Q: The target is the LPS export ABC transporter periplasmic protein LptC from Microbulbifer sp. GL-2.

Target sequence: MLFYQDDQQKWRTESRQGAAYNRGERIVLSGDVEIDELPSPGGIKLQTPSITILPDKEFAETDRVVTISSGPNQTKGKGMRVYLDKDRVEILSDVKSNYDPD

Starting binder: MIKDTILELYFFRAGGKRILIALLTFIYEDGTSSAELYYFVYDPNKKEYVLDPEKSRYYSDDEMDAVYKDIEAYMKESNQ

Co-folded model of the target and the binder:
């Protein structure tokens, strides 16, 4: 695992399938997608069946069901937009939140 | 057949530039791998990241040892 100098931020995803289009400007991941903001444990974790990532726009979105975890907090919903430069996640509909303390 | 797909996004600032590196790694069921590496440099006049096509490339299984070495070299060059 590489650490970069000065103001670096890292996101790592894992999925069963993926493809890049337009020389990496659009990346589609599918099959049990898990997305982690690093370093942990302070980062968020996102789970969804499929997501489209536009790295150069610092943006990702899906219309599928999502689960978002941050520490003991878990939020589920349908549809999601991720704004990587703002550390902001929006759930589009059917939002249900849980708090699961230690 | 693909067994696993890993995408890593690195955002950093070096030498007064904003740089984004996207590394997409495919792991196949036969144990081989391949990767696609994309470098983007932010252009403040256009207010967008612009692909560096000369540094972005595909890596076959026998080239995988070079992936992180190439990233490290790019980062060191950009930081100067």
């Amino acid at each position: 695992m590489l650490f970069y100098q000065d103001d670096q931020q890292k996101w790592r995803t894992e999925s069963r399938q993926g493809a890049a289009y337009n020389r990496g400007e659009r990346i589609v991941l599918s099959g049990d997608v898990e997305i982690d903001e690093l370093p942990s444990p302070g980062g968020i974790k996102l789970q969804t069946p499929s997501i489209t990532i536009l790295p150069d726009k610092e943006f990702a979105e899906t219309d599928r069901v999502v689960t978002i975890s941050s520490g003991p907090n878990q939020t589920k919903g349908k549809g999601m937009r991720v704004y990587l430069d703002k550390d902001r996640v929006e759930i589009l509909s059917d939002v249900k939140s849980n708090y699961d303390p230690d | 057949m693909i067994k696993d797909t890993i995408l890593e996004l690195y955002f950093f600032r070096a030498g007064g530039k904003r740089i984004l590196i996207a590394l997409l790694t495919f792991i196949y069921e036969d144990g081989t791998s391949s990767a696609e590496l994309y470098y983007f440099v932010y252009d403040p006049n256009k207010k967008e990241y612009v692909l560096d096509p000369e540094k972005s490339r595909y890596y076959s299984d026998d080239e995988m040892d070079a992936v992180y070495k190439d990233i490290e070299a790019y980062m060191k060059e950009s930081n100067q």

A: All structures and binding outcomes here are computed, not measured.

Q: How does T5I+E48K+E72L fare against the starting design, our first parent?

A: Worse, by prediction. Binder residue 5, on the first strand, keeps its backbone pairing with target Ser15 but loses a hydrogen bond to the Gly18 backbone, plausibly because isoleucine lacks threonine's hydroxyl. Lys48 makes no lasting contact, and Leu72 reaches target Phe3. The mutations' separate effects are unknown.

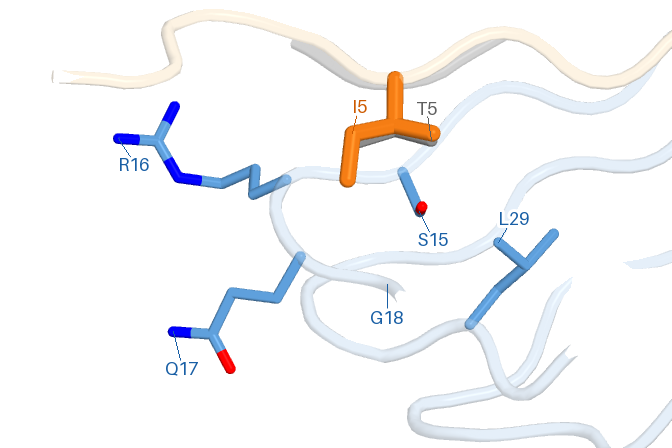
T5I near target Ser15, Gln17 and Gly18, with the old side chain gray, the new one orange and target residues blue. Dashes in these pictures mark polar contacts in a single prediction; only those that persist from model to model count as bonds in the text.

Q: What would you expect L9A+Y38R+I71W to do to binding?

A: Probably weaken it greatly, as no reliable complex is predicted. In the parent, Leu9 rests against target Trp11 and Pro55, and Tyr38 covers target Ala20, Arg23 and Gly24, while Ile71 makes no lasting contact. Shrinking the leucine or bringing positive charge near Arg23 could each be costly.

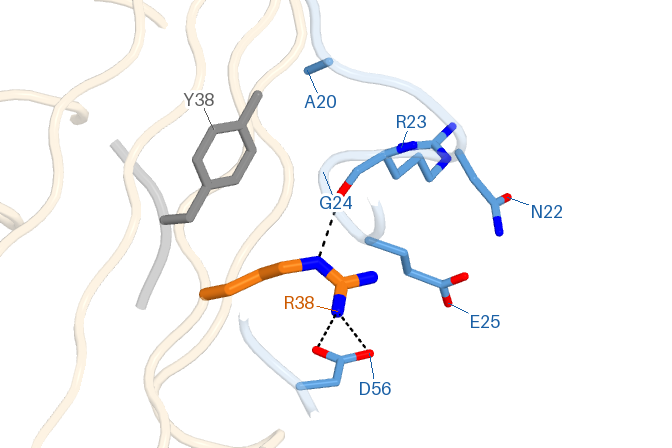
Y38R near target Ala20, Arg23 and Gly24.

Q: Is E72D likely to hurt the interaction?

A: No, it probably stays the same, and the parent is kept. The shorter acid on the binder's helix touches target Phe3, which Glu72 did not steadily do, without evident benefit.

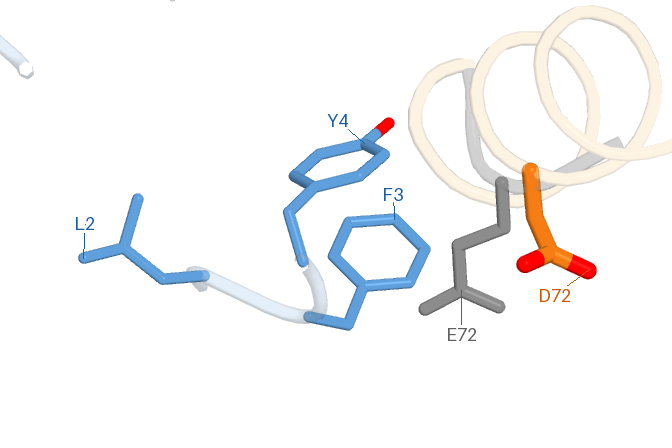
E72D near target Phe3.

Q: I need a binder at least as good as the parent. Does F11Y clear that bar?

A: Yes, it is predicted to surpass it and becomes the parent. Binder residue 11 still pairs with the backbone of target Gln9 and lies against Glu58, but now also touches Leu84 and hydrogen-bonds to the Pro55 backbone. The added hydroxyl likely explains the gain, anchoring a ring that already fits.

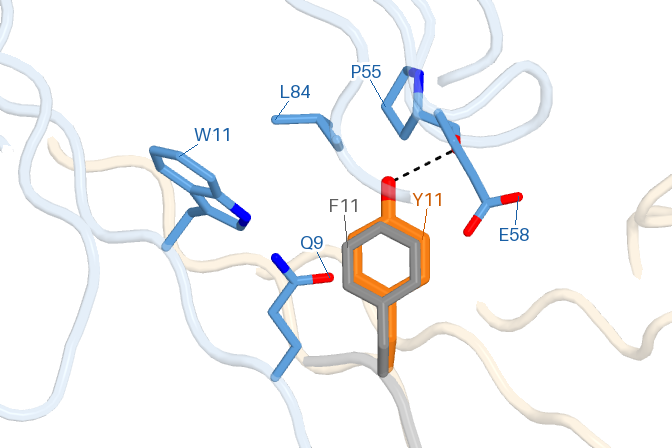
F11Y among target Gln9, Pro55, Glu58 and Leu84.

Q: Does A14Y bind less well than the parent?

A: No, about as well in the model, and it is not adopted. Tyr14 reaches target Gln5, where alanine had no lasting contact, and binder Arg13 pairs with the backbone of target Asp7. Extending the first strand's contacts this way seems to add little.

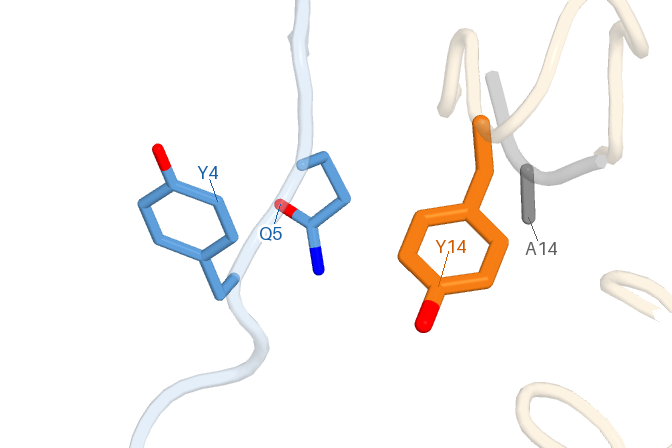
A14Y beside target Tyr4 and Gln5.

Q: With L7I, would you call the binder stronger or weaker?

A: Far weaker by prediction, with no dependable docking. Binder Leu7 pairs with the backbone of target Thr13 and nestles against Ile27, Leu29 and Ile53. Isoleucine is just as greasy but branches closer to the backbone, suggesting that shape matters in this patch.

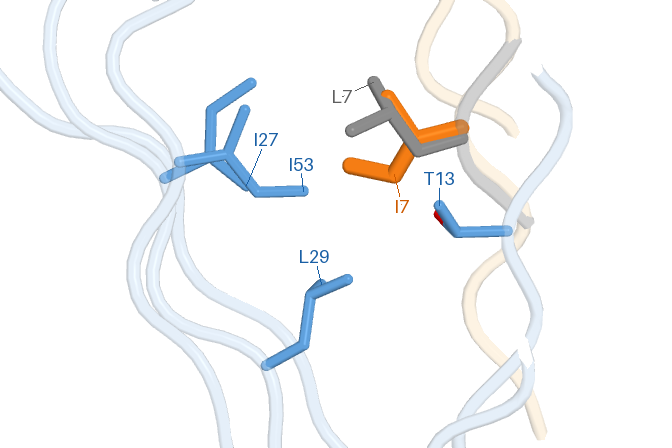
L7I among target Thr13, Ile27, Leu29 and Ile53.

Q: How does Y10H+F12L fare?

A: Better in the prediction, so both mutations carry forward. On the first strand, His10 lies against target Lys10, as tyrosine did. Leu12 keeps the contact with target Gln8 and adds Phe3, while binder Tyr68 meets target Met1. The smaller side chains may accommodate the target's N-terminal stretch, but neither can be credited alone.

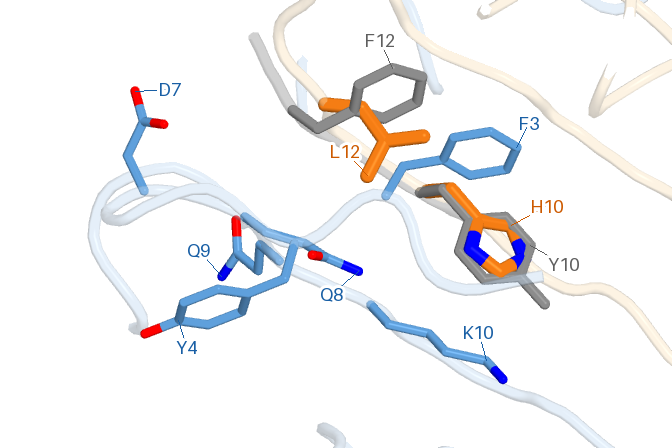
Y10H+F12L near target Phe3, Gln8 and Lys10.

Q: What should I expect from I6F+L7H+F26K?

A: Probably much weaker binding, since the model cannot place the binder with confidence. The parent's Ile6 touches target Arg12, Leu7 meets Ile27 and Leu29, and Phe26 covers Gly18. Polar histidine in the hydrophobic patch is a reasonable suspect, given L7I, though the other mutations may contribute.

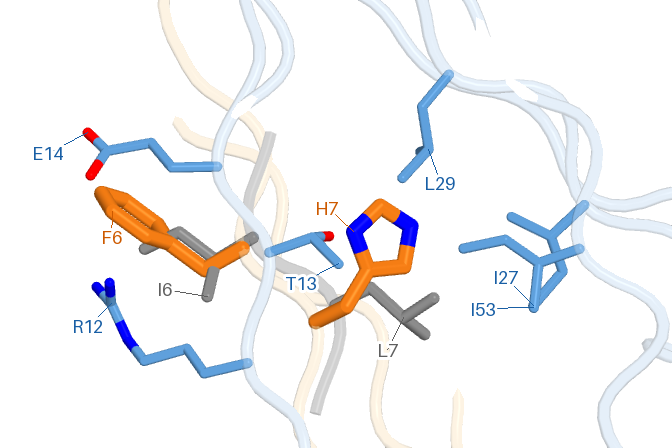
I6F and L7H laid onto the parent's pose, near target Arg12, Ile27 and Leu29.

Q: Is Y11F+L51E likely to hurt?

A: Yes, it likely does. Binder Phe11 gives up the hydrogen bond to the target's Pro55 backbone, undoing the earlier gain. Glu51, on the fourth strand, touches target Arg23 as leucine did, but also sits near the like-charged Glu25. Both changes could cost something.

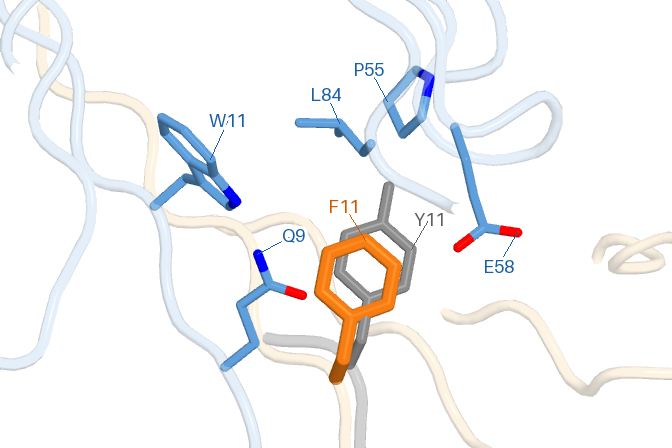
Y11F near target Gln9, Pro55 and Glu58.

Q: Does L24E+F26V+E36A at least match the parent?

A: No, it is predicted to fall far short, with no credible bound arrangement. On the second strand, binder Leu24 and Phe26 cover target Ala20 and Gly18, while Glu36 only grazes Ala20. Such small target residues offer a charge no partner and probably need bulky cover, so Glu24 and Val26 are both suspects.

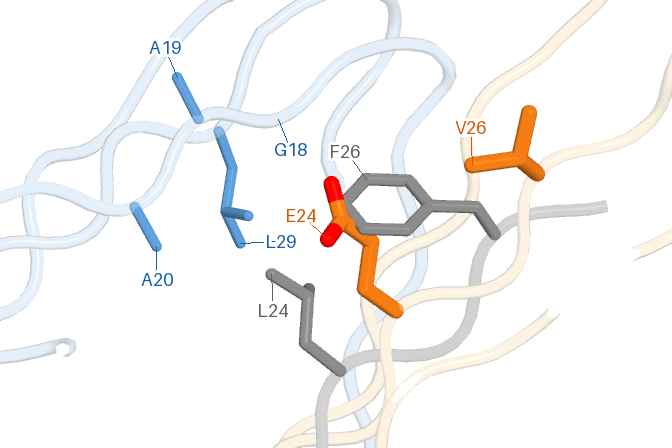
L24E and F26V facing target Gly18, Ala19 and Ala20.

Q: Does F26Y+K46L+P53E bind less well?

A: No, it is predicted to bind better and becomes the parent. In a binder loop, Pro53 only brushed target Arg23, whereas Glu53 forms a salt bridge with it. Tyr26 skims target Gly18 through Ala20, and residue 46 stays off the interface. The charge pair is the likeliest contributor, though it is not isolated.

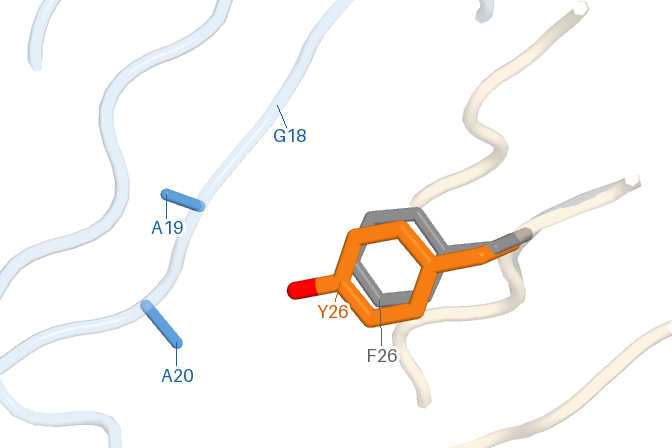
F26Y beside target Gly18, Ala19 and Ala20.

Q: Would Y11I make a stronger or weaker binder?

A: Weaker, as modelled. Binder Ile11 keeps the backbone pairing with target Gln9 and still touches Leu84, but loses Glu58 and the hydrogen bond to Pro55. Hydrophobic bulk apparently cannot replace tyrosine's reach and hydroxyl.

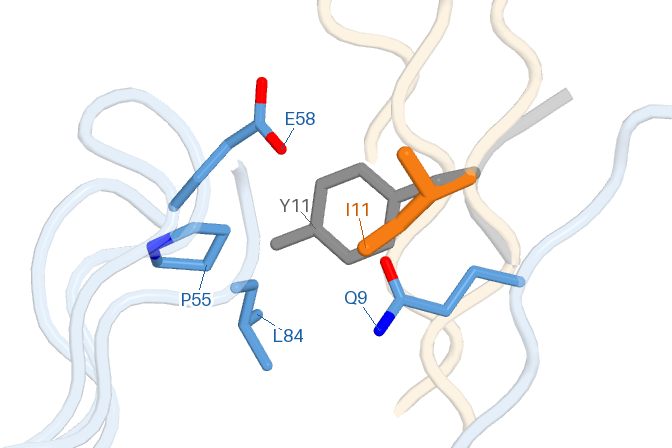
Y11I among target Gln9, Pro55, Glu58 and Leu84.

Q: How does F40L fare against the parent?

A: Far worse, by prediction. Phe40, on the binder's third strand, spans target Glu25 and Asp56, while leucine only grazes Asp56. A broad, flat ring seems necessary to fill that space, even between acidic residues.

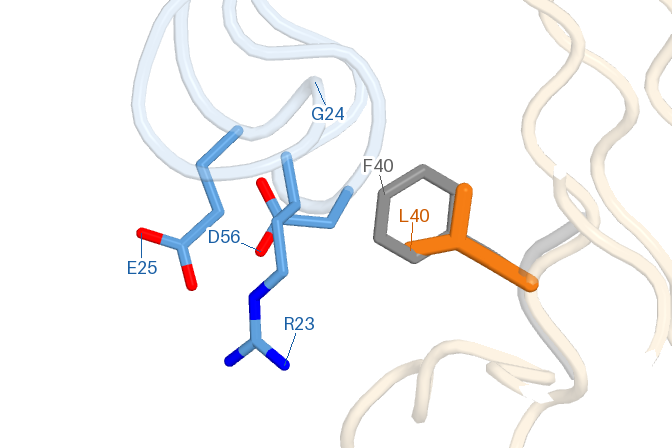
F40L near target Glu25 and Asp56.

Q: What would you expect Y38L+N79R to do?

A: Probably weaken binding greatly. Binder Leu38 still touches target Arg23 and Gly24 but no longer Ala20, and neighboring Phe40 loses target Glu25. On the helix, Arg79 gains a hydrogen bond to target Gln8, while Met75 shifts from Phe3 to Gln8. Losing the ring may be the main cost, but either mutation could be responsible.

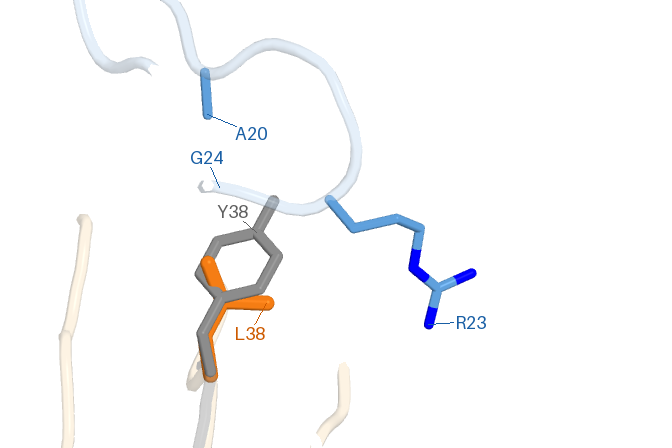
Y38L near target Ala20, Arg23 and Gly24.

Q: Is Y49F likely to hurt the interaction?

A: No, it probably stays the same, and the parent keeps Tyr49. Either ring on the fourth strand lies against target Asp56 and Glu58, so this hydroxyl appears dispensable, unlike that of binder Tyr11.

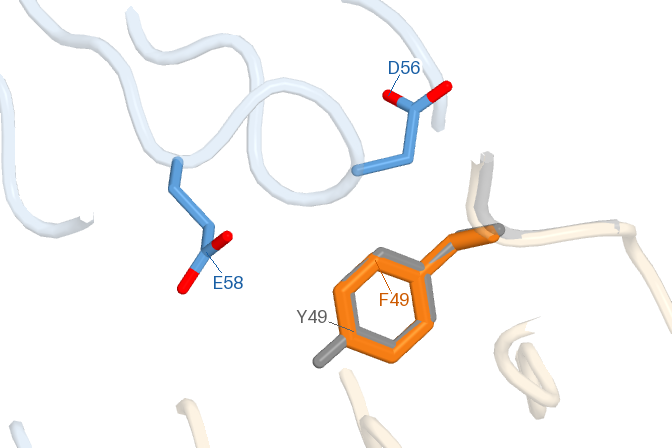
Y49F beside target Asp56 and Glu58.

Q: Does L7N hold up to the parent's standard?

A: No, it falls far short in the prediction, which finds no trustworthy complex. Asparagine is near leucine in size, but its polar amide would face target Ile27 and Leu29. Together with L7I, this suggests binder position 7 needs both hydrophobicity and leucine's shape.

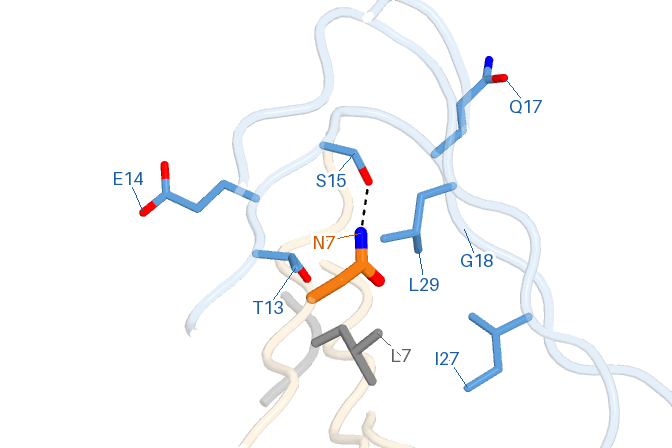
L7N near target Thr13, Ile27 and Leu29.

Q: Does L9S+L51V+E53N bind less well?

A: Yes, less well in the model. Binder Ser9 keeps its backbone pairing with target Trp11 but loses Pro55. Val51 scarcely reaches target Arg23, and Asn53 replaces the salt bridge to that arginine with a neutral hydrogen bond and close contact. Each mutation gives something up, so the cost may be shared.

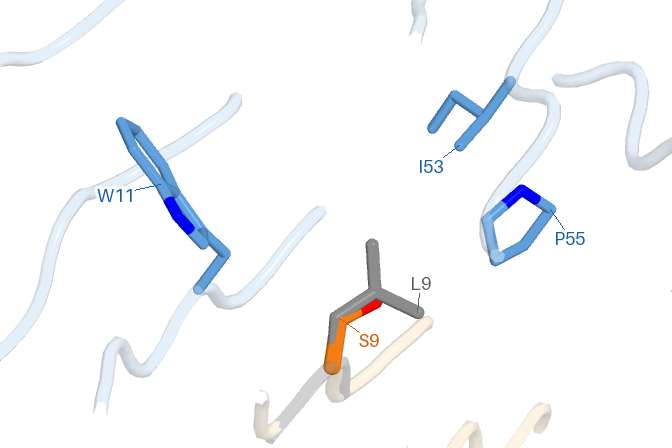
L9S near target Trp11, Ile53 and Pro55.

Q: With I6W, is the binder stronger or weaker?

A: Weaker, by prediction. Binder Ile6 leans on target Arg12, whereas tryptophan lies against Glu14 instead. The larger ring may not fit the original spot, and its new contact does not appear to compensate.

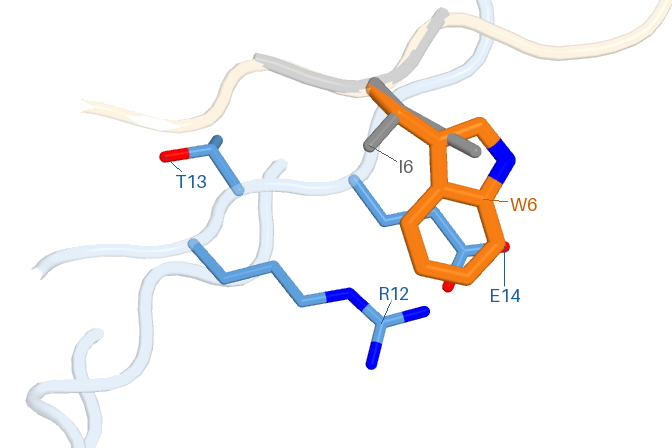
I6W beside target Arg12, Thr13 and Glu14.

Q: How does L12F+R13H fare?

A: Far worse in the prediction. In the parent, Leu12 and Arg13 only brush target Asp7 and Gln5, respectively. Phe12 now lies against target Gln8 and His13 against Asp7, while binder Met75 loses target Phe3. These contacts do not explain so large a drop.

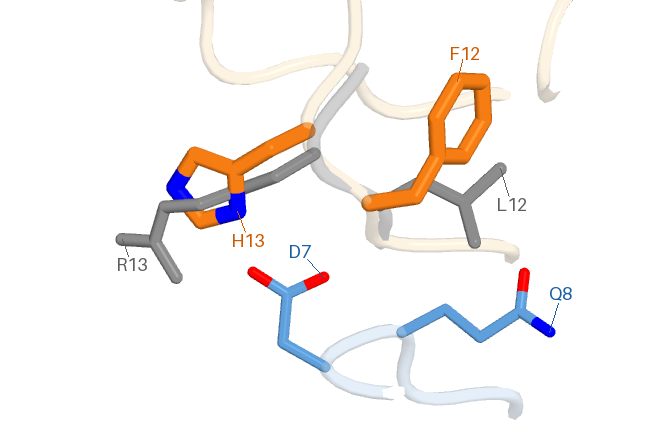
L12F+R13H near target Asp7 and Gln8.

Q: Which design is best overall?

A: The one carrying Y10H+F11Y+F12L+F26Y+K46L+P53E. It is predicted to bind far better than the start, with a confidently modelled interface.

Final binder: MIKDTILELHYLRAGGKRILIALLTYIYEDGTSSAELYYFVYDPNLKEYVLDEEKSRYYSDDEMDAVYKDIEAYMKESNQ

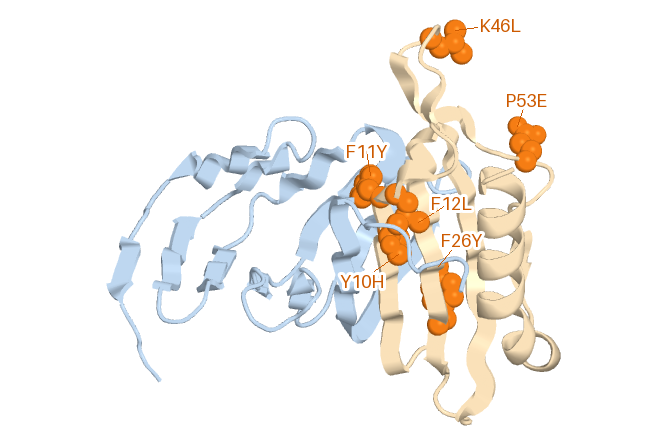
The final complex, with the target pale blue, the binder pale orange and side chains that differ from the start as orange spheres.

Q: What does this target want from a binder?

A: The predictions favor a strand whose residues 5, 7, 9 and 11 pair with the backbone of target Ser15, Thr13, Trp11 and Gln9. Along it, they most clearly favor Leu7 against target Ile27 and Leu29, and Tyr11 bonding to the Pro55 backbone. Ile6 is preferred to tryptophan beside target Arg12.

Across the rest of the binder's sheet, they favor Phe40 over target Glu25 and Asp56, and accept either tyrosine or phenylalanine at 49. Evidence from combined mutations also supports binder Thr5 for its hydroxyl, Leu9 against target Pro55, His10 with Leu12, hydrophobic cover at 24, rings at 26 and 38, and Leu51 and Glu53 against target Arg23.

They argue against polar or beta-branched residues at binder position 7, trading the rings at 11 or 40 for aliphatic side chains, and, more tentatively, an acid near target Glu25. Extra peripheral contacts, such as those from binder positions 14 and 72, bring no predicted gain by themselves.